Scientist: The target is a STAS/SEC14 domain-containing protein.

Target sequence: MARSRVTLSIDNTTKIMTIRYIGELGGEDVNNTMMLQLLDIPDAWTYDSIIDMRRFDGTIMTTEIEDLATRWNGLAQGRDAGAFTAIISDDALVRARLSITQGLFPARTLANFNTLDEGLAWLHARRGEVAHTPNSDLTV

Starting minibinder: MDKLIKYIKEGDKDKALKELKKIVEKRGSASDYVSYKKIKKLLKKDKEKGMDLLKEFLKFLMEEEKNQ

In silico complex, binder last:
Amino acid sequence: MARSRVTLSIDNTTKIMTIRYIGELGGEDVNNTMMLQLLDIPDAWTYDSIIDMRRFDGTIMTTEIEDLATRWNGLAQGRDAGAFTAIISDDALVRARLSITQGLFPARTLANFNTLDEGLAWLHARRGEVAHTPNSDLTV
Amino acid sequence: MDKLIKYIKEGDKDKALKELKKIVEKRGSASDYVSYKKIKKLLKKDKEKGMDLLKEFLKFLMEEEKNQ
Repeated sequence: MARSRVTLSIDNTTKIMTIRYIGELGGEDVNNTMMLQLLDIPDAWTYDSIIDMRRFDGTIMTTEIEDLATRWNGLAQGRDAGAFTAIISDDALVRARLSITQGLFPARTLANFNTLDEGLAWLHARRGEVAHTPNSDLTV
Repeated sequence: MDKLIKYIKEGDKDKALKELKKIVEKRGSASDYVSYKKIKKLLKKDKEKGMDLLKEFLKFLMEEEKNQ
């Protein structure tokens, strides 16, 4: 019943923002909606993030990932150095793209997990808790 | 994998999808099947984008085979 959308929620206590892709959206719509919401967040580059794609039924093309990277990097200007992003998806294409995607967001560290709990545990482990192994290990 | 490459070059989405399904089923990975379903859906809506996504997935599958 839920309409297709991109939602953004912030937990200022933990400094984690959660971005959810929901339903059947093309990557252009995802990027436009996401960037509009990010522009309204003061110091958005200081947050670790969850990209929750579990309810996403659409498709994103590699050129659309490049577009998002260009727009985000223009906003953040490297001020997101040291930030972490957990991508929640069981889609093999998401895992396949992690290496290229990591290169497009050079200031951040990206990882992919099948479940939200794994992604949250990974983010908290970067902050001094027990680490979890991601689906694809992009970190050394 | 040779057949999939052939059907992609021919632009035959139906034969390419059929062959991709066989490969994904043989590999037995749930995450590959998620990708297959999305590619199938996109091919129905936009053949050009769907074939591009299929080519990308083929490249991923070939790279995984090489790294075994």

Colleague: All the structures and binding effects here come from computation rather than measurement.

Scientist: What happens if the binder gets S to D at position 29, K to R at 37 and F to H at 60?

Colleague: Predicted binding is improved, so this becomes the current lead. On the binder's fourth helix, F60 rests against target A96, whereas H60 reaches both A92 and A96. The new loop residue D29 only grazes target R95, and position 37 has no lasting contact either way. The wider histidine contact and a negative charge near arginine may both help, but their effects can't be separated.

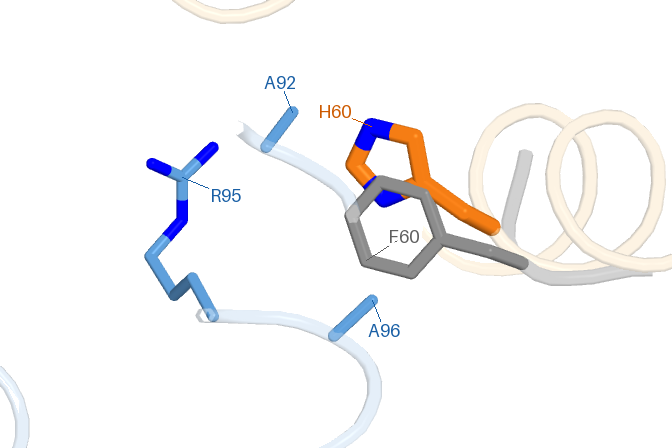
F to H at position 60 near target A92, R95 and A96, with the old side chain gray, the new one orange and target residues blue. These views use one predicted model apiece and draw its polar contacts as dashes; only those that persist from model to model count as bonds in the text.

Scientist: On that lead, what about V to A at position 34, K to R at 38, L to M at 42 and K to F at 49?

Colleague: It comes out far behind in the prediction, with no reliable placement on the target. In the lead, binder K38 on the third helix forms a salt bridge with target D91 and a hydrogen bond to the backbone of target F56. Arginine keeps the charge but may not fit that geometry. V34, L42 and K49 also lie against target D91, T59 and M61 respectively, so any of the changes could matter.

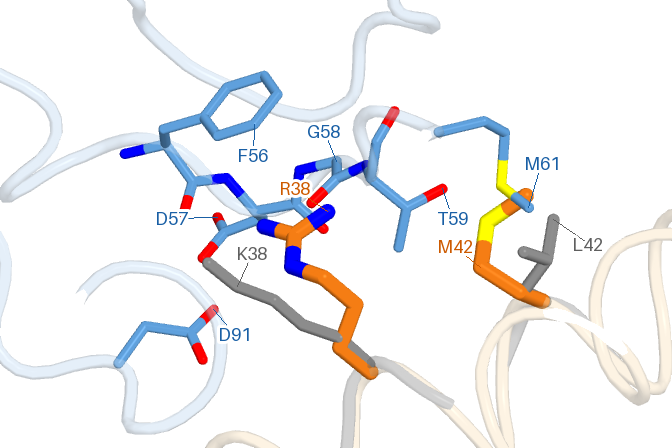
K to R at 38 and L to M at 42, overlaid on the lead's pose near target F56, T59 and D91.

Scientist: And S to K at position 31, S to Q at 35 and E to I at 56?

Colleague: Predicted binding is greatly reduced, and the docking is uncertain. In the lead, binder S31 hydrogen-bonds to target R95, and S35 to D91 and the backbone of A92 and L93. Longer side chains may crowd these close contacts. Isoleucine also cannot reproduce binder E56's hydrogen bond to target T62 or its salt bridge with R97.

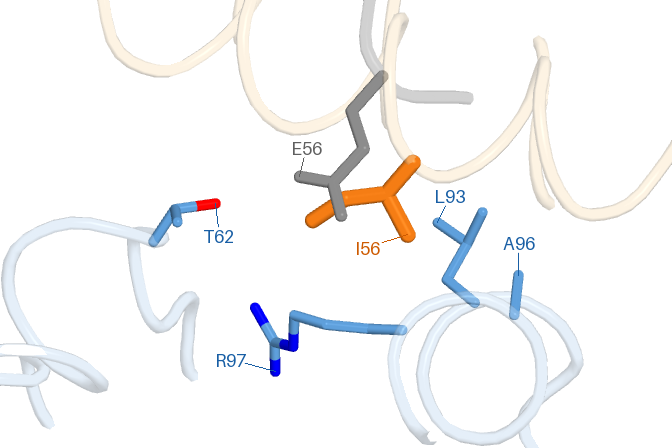
E to I at position 56 near target T62, L93, A96 and R97.

Scientist: How about L to A at position 17, D to E at 32, V to A at 34 and M to E at 62?

Colleague: This mutant comes out behind in the prediction. Binder E32 sits more firmly against target A92 than D32 does, but A34 gives up valine's packing on D91 and only brushes D90. That loss may outweigh the gain. Positions 17 and 62 have no stable target contact, though shortening L17 could affect the binder's own fold.

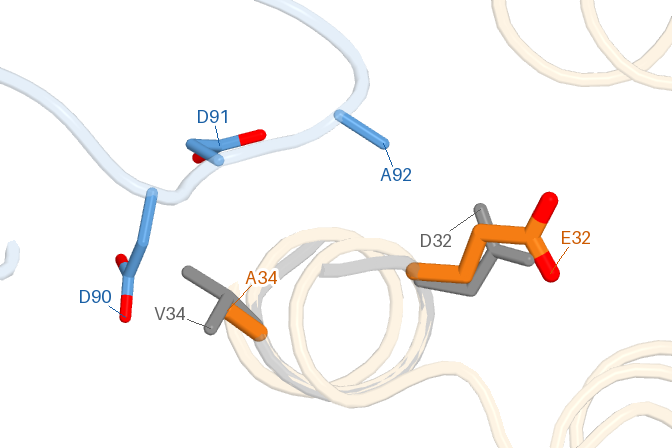
V to A at 34 and D to E at 32 near target D90, D91 and A92.

Scientist: Suppose we take S to Q at position 35, K to R at 38 and I to L at 39?

Colleague: Predicted binding is sharply reduced, and no dependable complex emerges. Binder I39 only skims target L93 in the lead, while S35 and K38 both bond to D91 and to nearby backbone. Enlarging both partners of that aspartate is the likelier problem.

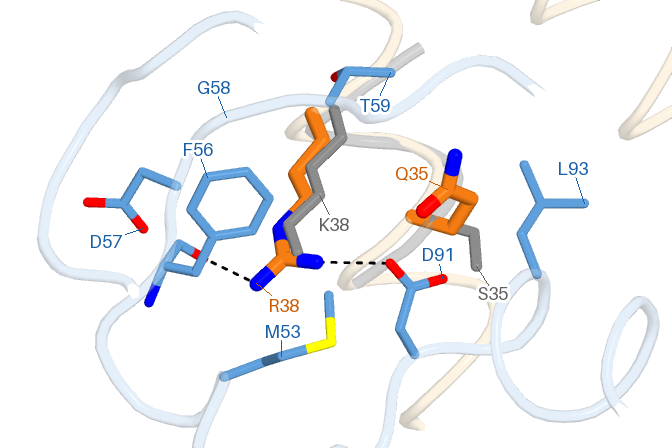
K to R at 38 and S to Q at 35 near target F56, D91 and L93.

Scientist: What do D to M at position 32, L to M at 42 and E to V at 56 do?

Colleague: They put the mutant behind in the prediction. Binder V56 still touches target R97, but loses the salt bridge and the hydrogen bond to T62, which plausibly explains the drop. M42 keeps leucine's contact with target T59, and M32 stays marginal. Binder K38 also switches its backbone bond from target F56 to G58.

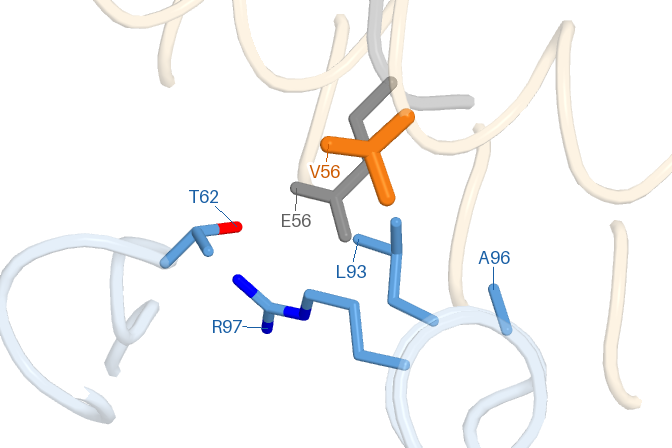
E to V at position 56 near target T62, L93, A96 and R97.

Scientist: And S to Y at position 35, L to F at 42 and E to K at 56?

Colleague: Predicted binding is reduced by a wide margin, with no trustworthy pose. Tyrosine is probably too bulky where binder S35 meets the target backbone, and phenylalanine adds bulk beside target T59. Lysine at 56 would offer target R97 a like charge in place of its salt-bridge partner.

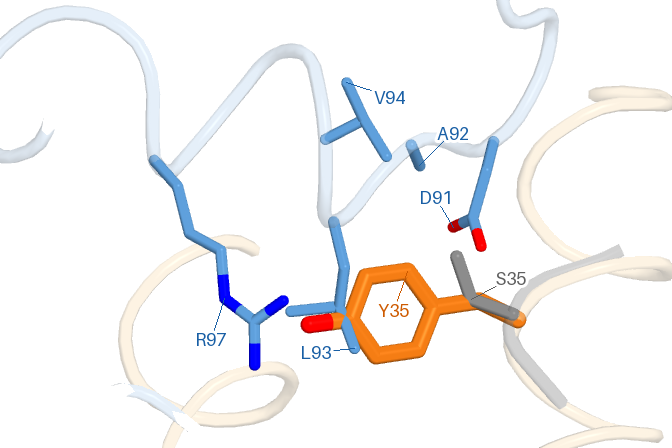
S to Y at position 35, overlaid on the lead's pose near target D91, A92 and L93.

Scientist: What about L to A at position 20, Y to A at 33, D to E at 52 and M to E at 62?

Colleague: This one comes out ahead in the prediction and is carried forward as the current lead. On the fourth helix, binder D52 hardly reaches target M61, while the longer E52 packs against it. The other changed positions make no lasting target contact, and binder S35 and E56 lose some packing while keeping their polar bonds. Glutamate's extra reach may help, but the contacts can't show what the other changes contribute.

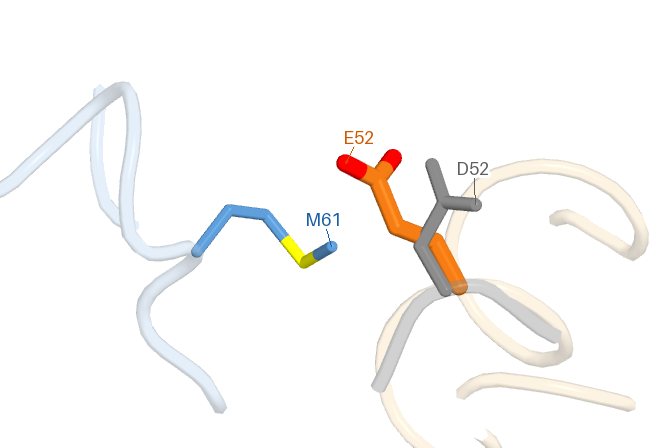
D to E at position 52 beside target M61.

Scientist: From there, how do K to N at position 38, E to D at 52, L to I at 53 and E to F at 56 fare?

Colleague: Predicted binding is reduced. Binder N38 hydrogen-bonds to target D91 and T59, but lacks lysine's charge. Phenylalanine at 56 lies against target L93 and R97 without glutamate's polar bonds, and D52 draws back from M61. I53 keeps leucine's contacts with target T59, M61 and L93, so the lost salt bridges look the likelier cause.

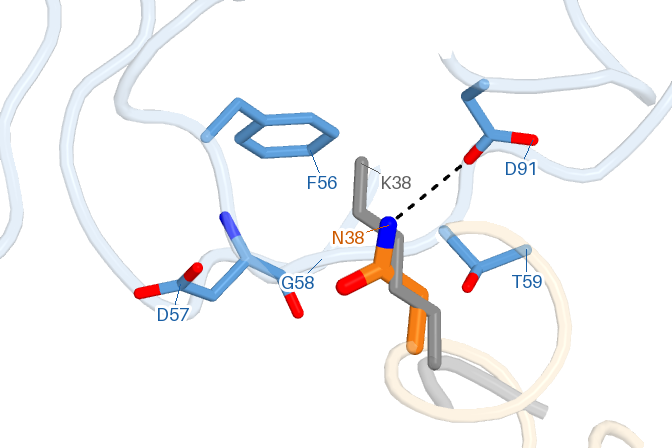
K to N at position 38 near target F56, D57, T59 and D91.

Scientist: Next, D to Q at position 32, R to Q at 37, L to I at 42 and E to D at 56?

Colleague: The prediction places it far behind. Binder D56 keeps the negative charge but only grazes target T62, L93 and R97, suggesting that length matters too. The salt bridge from binder K49 to target E64 also disappears. Contacts at the other changed positions stay much the same.

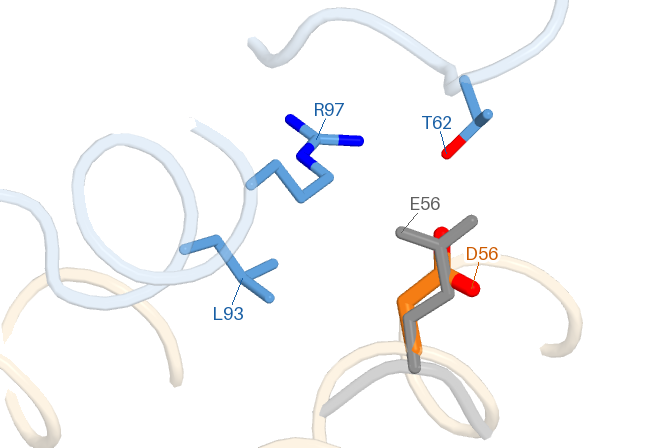
E to D at position 56 near target T62, L93 and R97.

Scientist: What follows from K to R at position 45, K to E at 49, E to A at 52 and E to F at 56?

Colleague: Predicted binding is strongly reduced. The binder loses its salt bridges from 45 to target E24, from 49 to E64 and from 56 to R97. Alanine at 52 no longer reaches target M61, and binder S31 lets go of A92 and R95. E49 finds hydrogen bonds to target T62 and T63, and the new phenylalanine meets A96, R97 and I100, but these apparently don't compensate.

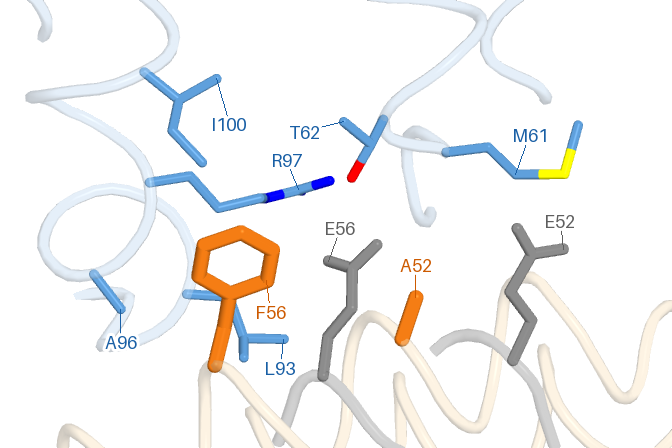
E to F at 56 and E to A at 52 near target M61, T62, R97 and I100.

Scientist: And S to N at position 35, K to Q at 41, K to H at 45 and E to I at 56?

Colleague: It falls far behind in the prediction. The binder shifts, and its S31 loses hold of target A92 and R95. N35 keeps a hydrogen bond to target D91 but loses serine's backbone bonds, while Q41 and H45 both miss E24. I56 merely packs against target L93 and R97. Binder E52 takes over the bonds to T62 and R97, seemingly without making up the losses.

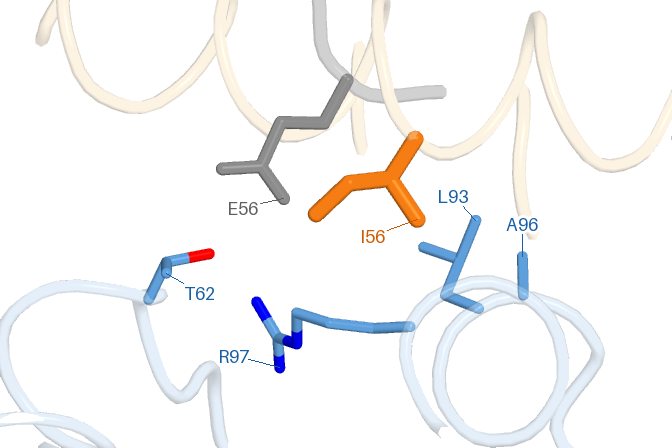
E to I at position 56 near target T62, L93, A96 and R97.

Scientist: How about R to H at position 37, K to L at 38, L to I at 42 and E to V at 52?

Colleague: Predicted binding is much reduced, and the binder has no well-defined position. Leucine at 38 can supply neither the charge for target D91 nor the hydrogen bond to the backbone of target F56, making it the main suspect. The branched residues at 42 and 52 might also disturb packing on target T59 and M61.

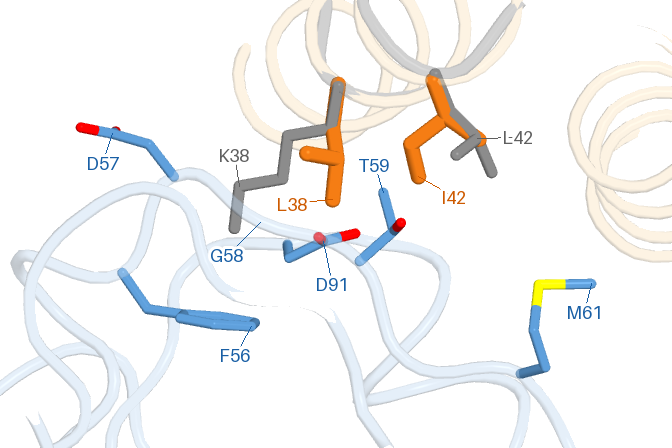
K to L at 38 and L to I at 42, overlaid on the lead's pose near target F56, T59 and D91.

Scientist: What of D to K at position 29, S to I at 31 and R to F at 37?

Colleague: That combination comes out behind in the prediction. Binder I31 keeps the backbone hydrogen bond with target A92 and adds packing on D90, but loses serine's bond to R95. K29 also drops aspartate's faint contact with that arginine, and position 37 stays clear of the target. I infer that R95 prefers polar or acidic neighbors.

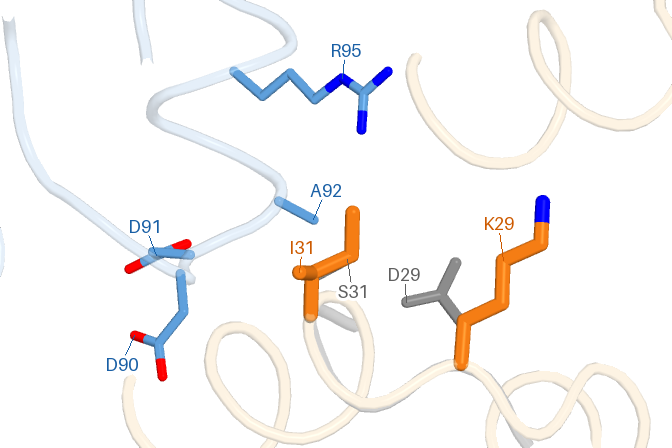
S to I at 31 and D to K at 29 near target D90, D91, A92 and R95.

Scientist: And D to A at position 29, R to Q at 37, E to Q at 52 and F to V at 57?

Colleague: Here predicted binding is greatly reduced. Binder Q52 still meets target M61 and V57 still meets L93, but A29 loses its light touch on R95. Binder K49 comes off target M61, and H60 off A92. The smaller valine may support the fourth helix less well, though the contacts don't fully explain so large a drop.

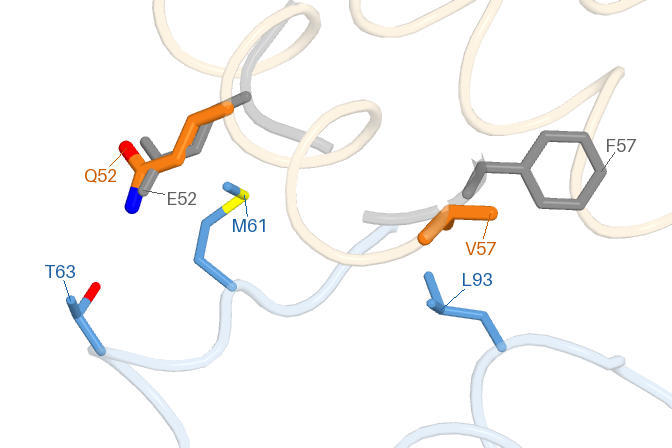
E to Q at 52 and F to V at 57 near target M61, T63 and L93.

Scientist: What happens with R to E at position 37, K to Y at 45 and E to R at 56?

Colleague: The mutant ends up far behind in the prediction, without a credible docked arrangement. Tyrosine cannot replace binder K45's salt bridge with target E24, and arginine at 56 would probably repel target R97. The charge reversal at 37 has no direct contact to judge it by.

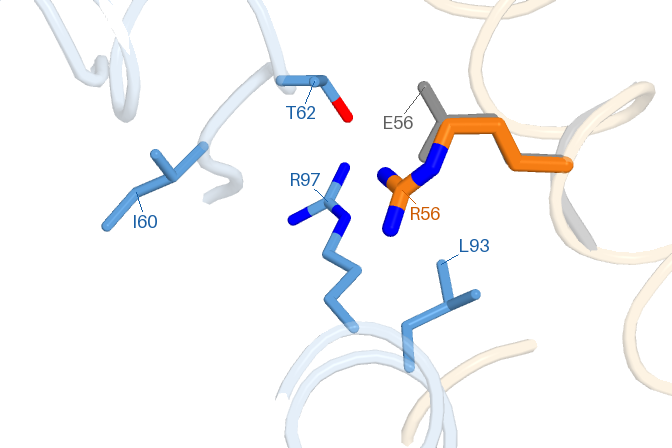
E to R at position 56, overlaid on the lead's pose near target I60, T62, L93 and R97.

Scientist: And D to E at position 32, I to V at 39, L to N at 42 and E to Q at 56?

Colleague: Predicted binding is heavily reduced. Binder Q56 keeps the hydrogen bond to target T62 but loses the salt bridge with R97, suggesting that length without charge is insufficient. N42 adds a hydrogen bond to target T59, while 32 and 39 remain marginal. Binder K38 also moves its backbone bond to target G58, and K49 loses target E64, so position 56 can't take all the blame.

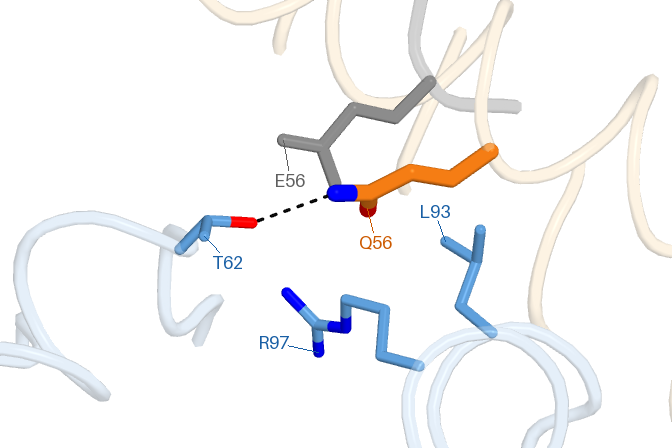
E to Q at position 56 near target T62, L93 and R97.

Scientist: Which design is best overall?

Colleague: The current lead, which comes out far ahead of the start in the prediction and has a confidently modelled interface. It carries A20, D29, A33, R37, E52, H60 and E62.

Final sequence: MDKLIKYIKEGDKDKALKEAKKIVEKRGDASDAVSYRKIKKLLKKDKEKGMELLKEFLKHLEEEEKNQ

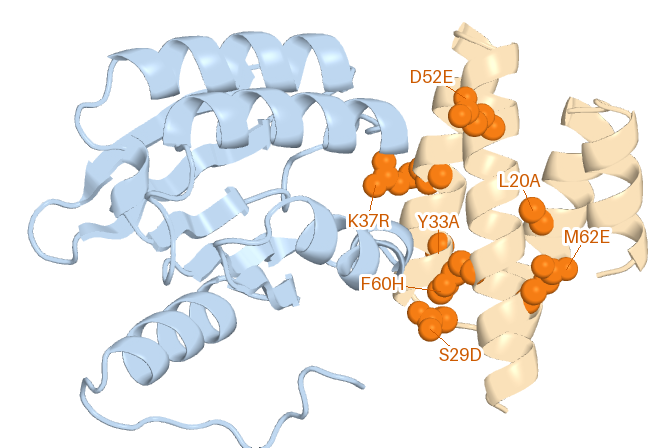
The whole final complex, with the target pale blue, the binder pale orange and side chains that differ from the start as orange spheres.

Scientist: So what does this target want from a binder?

Colleague: Since changes come in groups, preferences at single positions are inferences. On the binder's third helix, the predictions favor small, hydrogen-bonding serines at 31 and 35 against target D91 to R95, and lysines at 38 and 45 facing D91 and E24. On the fourth, they favor lysine at 49 for target E64, and glutamate at 56, which has both the reach and the charge for T62 and R97.

Around those bonds, they favor packing from binder V34 on target D91, L42 on T59, E52 on M61, L53 on T59, M61 and L93, F57 on L93, and H60 on A92 and A96. They argue against enlarging the serines, replacing K38 even with arginine, shortening, neutralizing or reversing E56, and trading salt bridges for hydrophobic contact.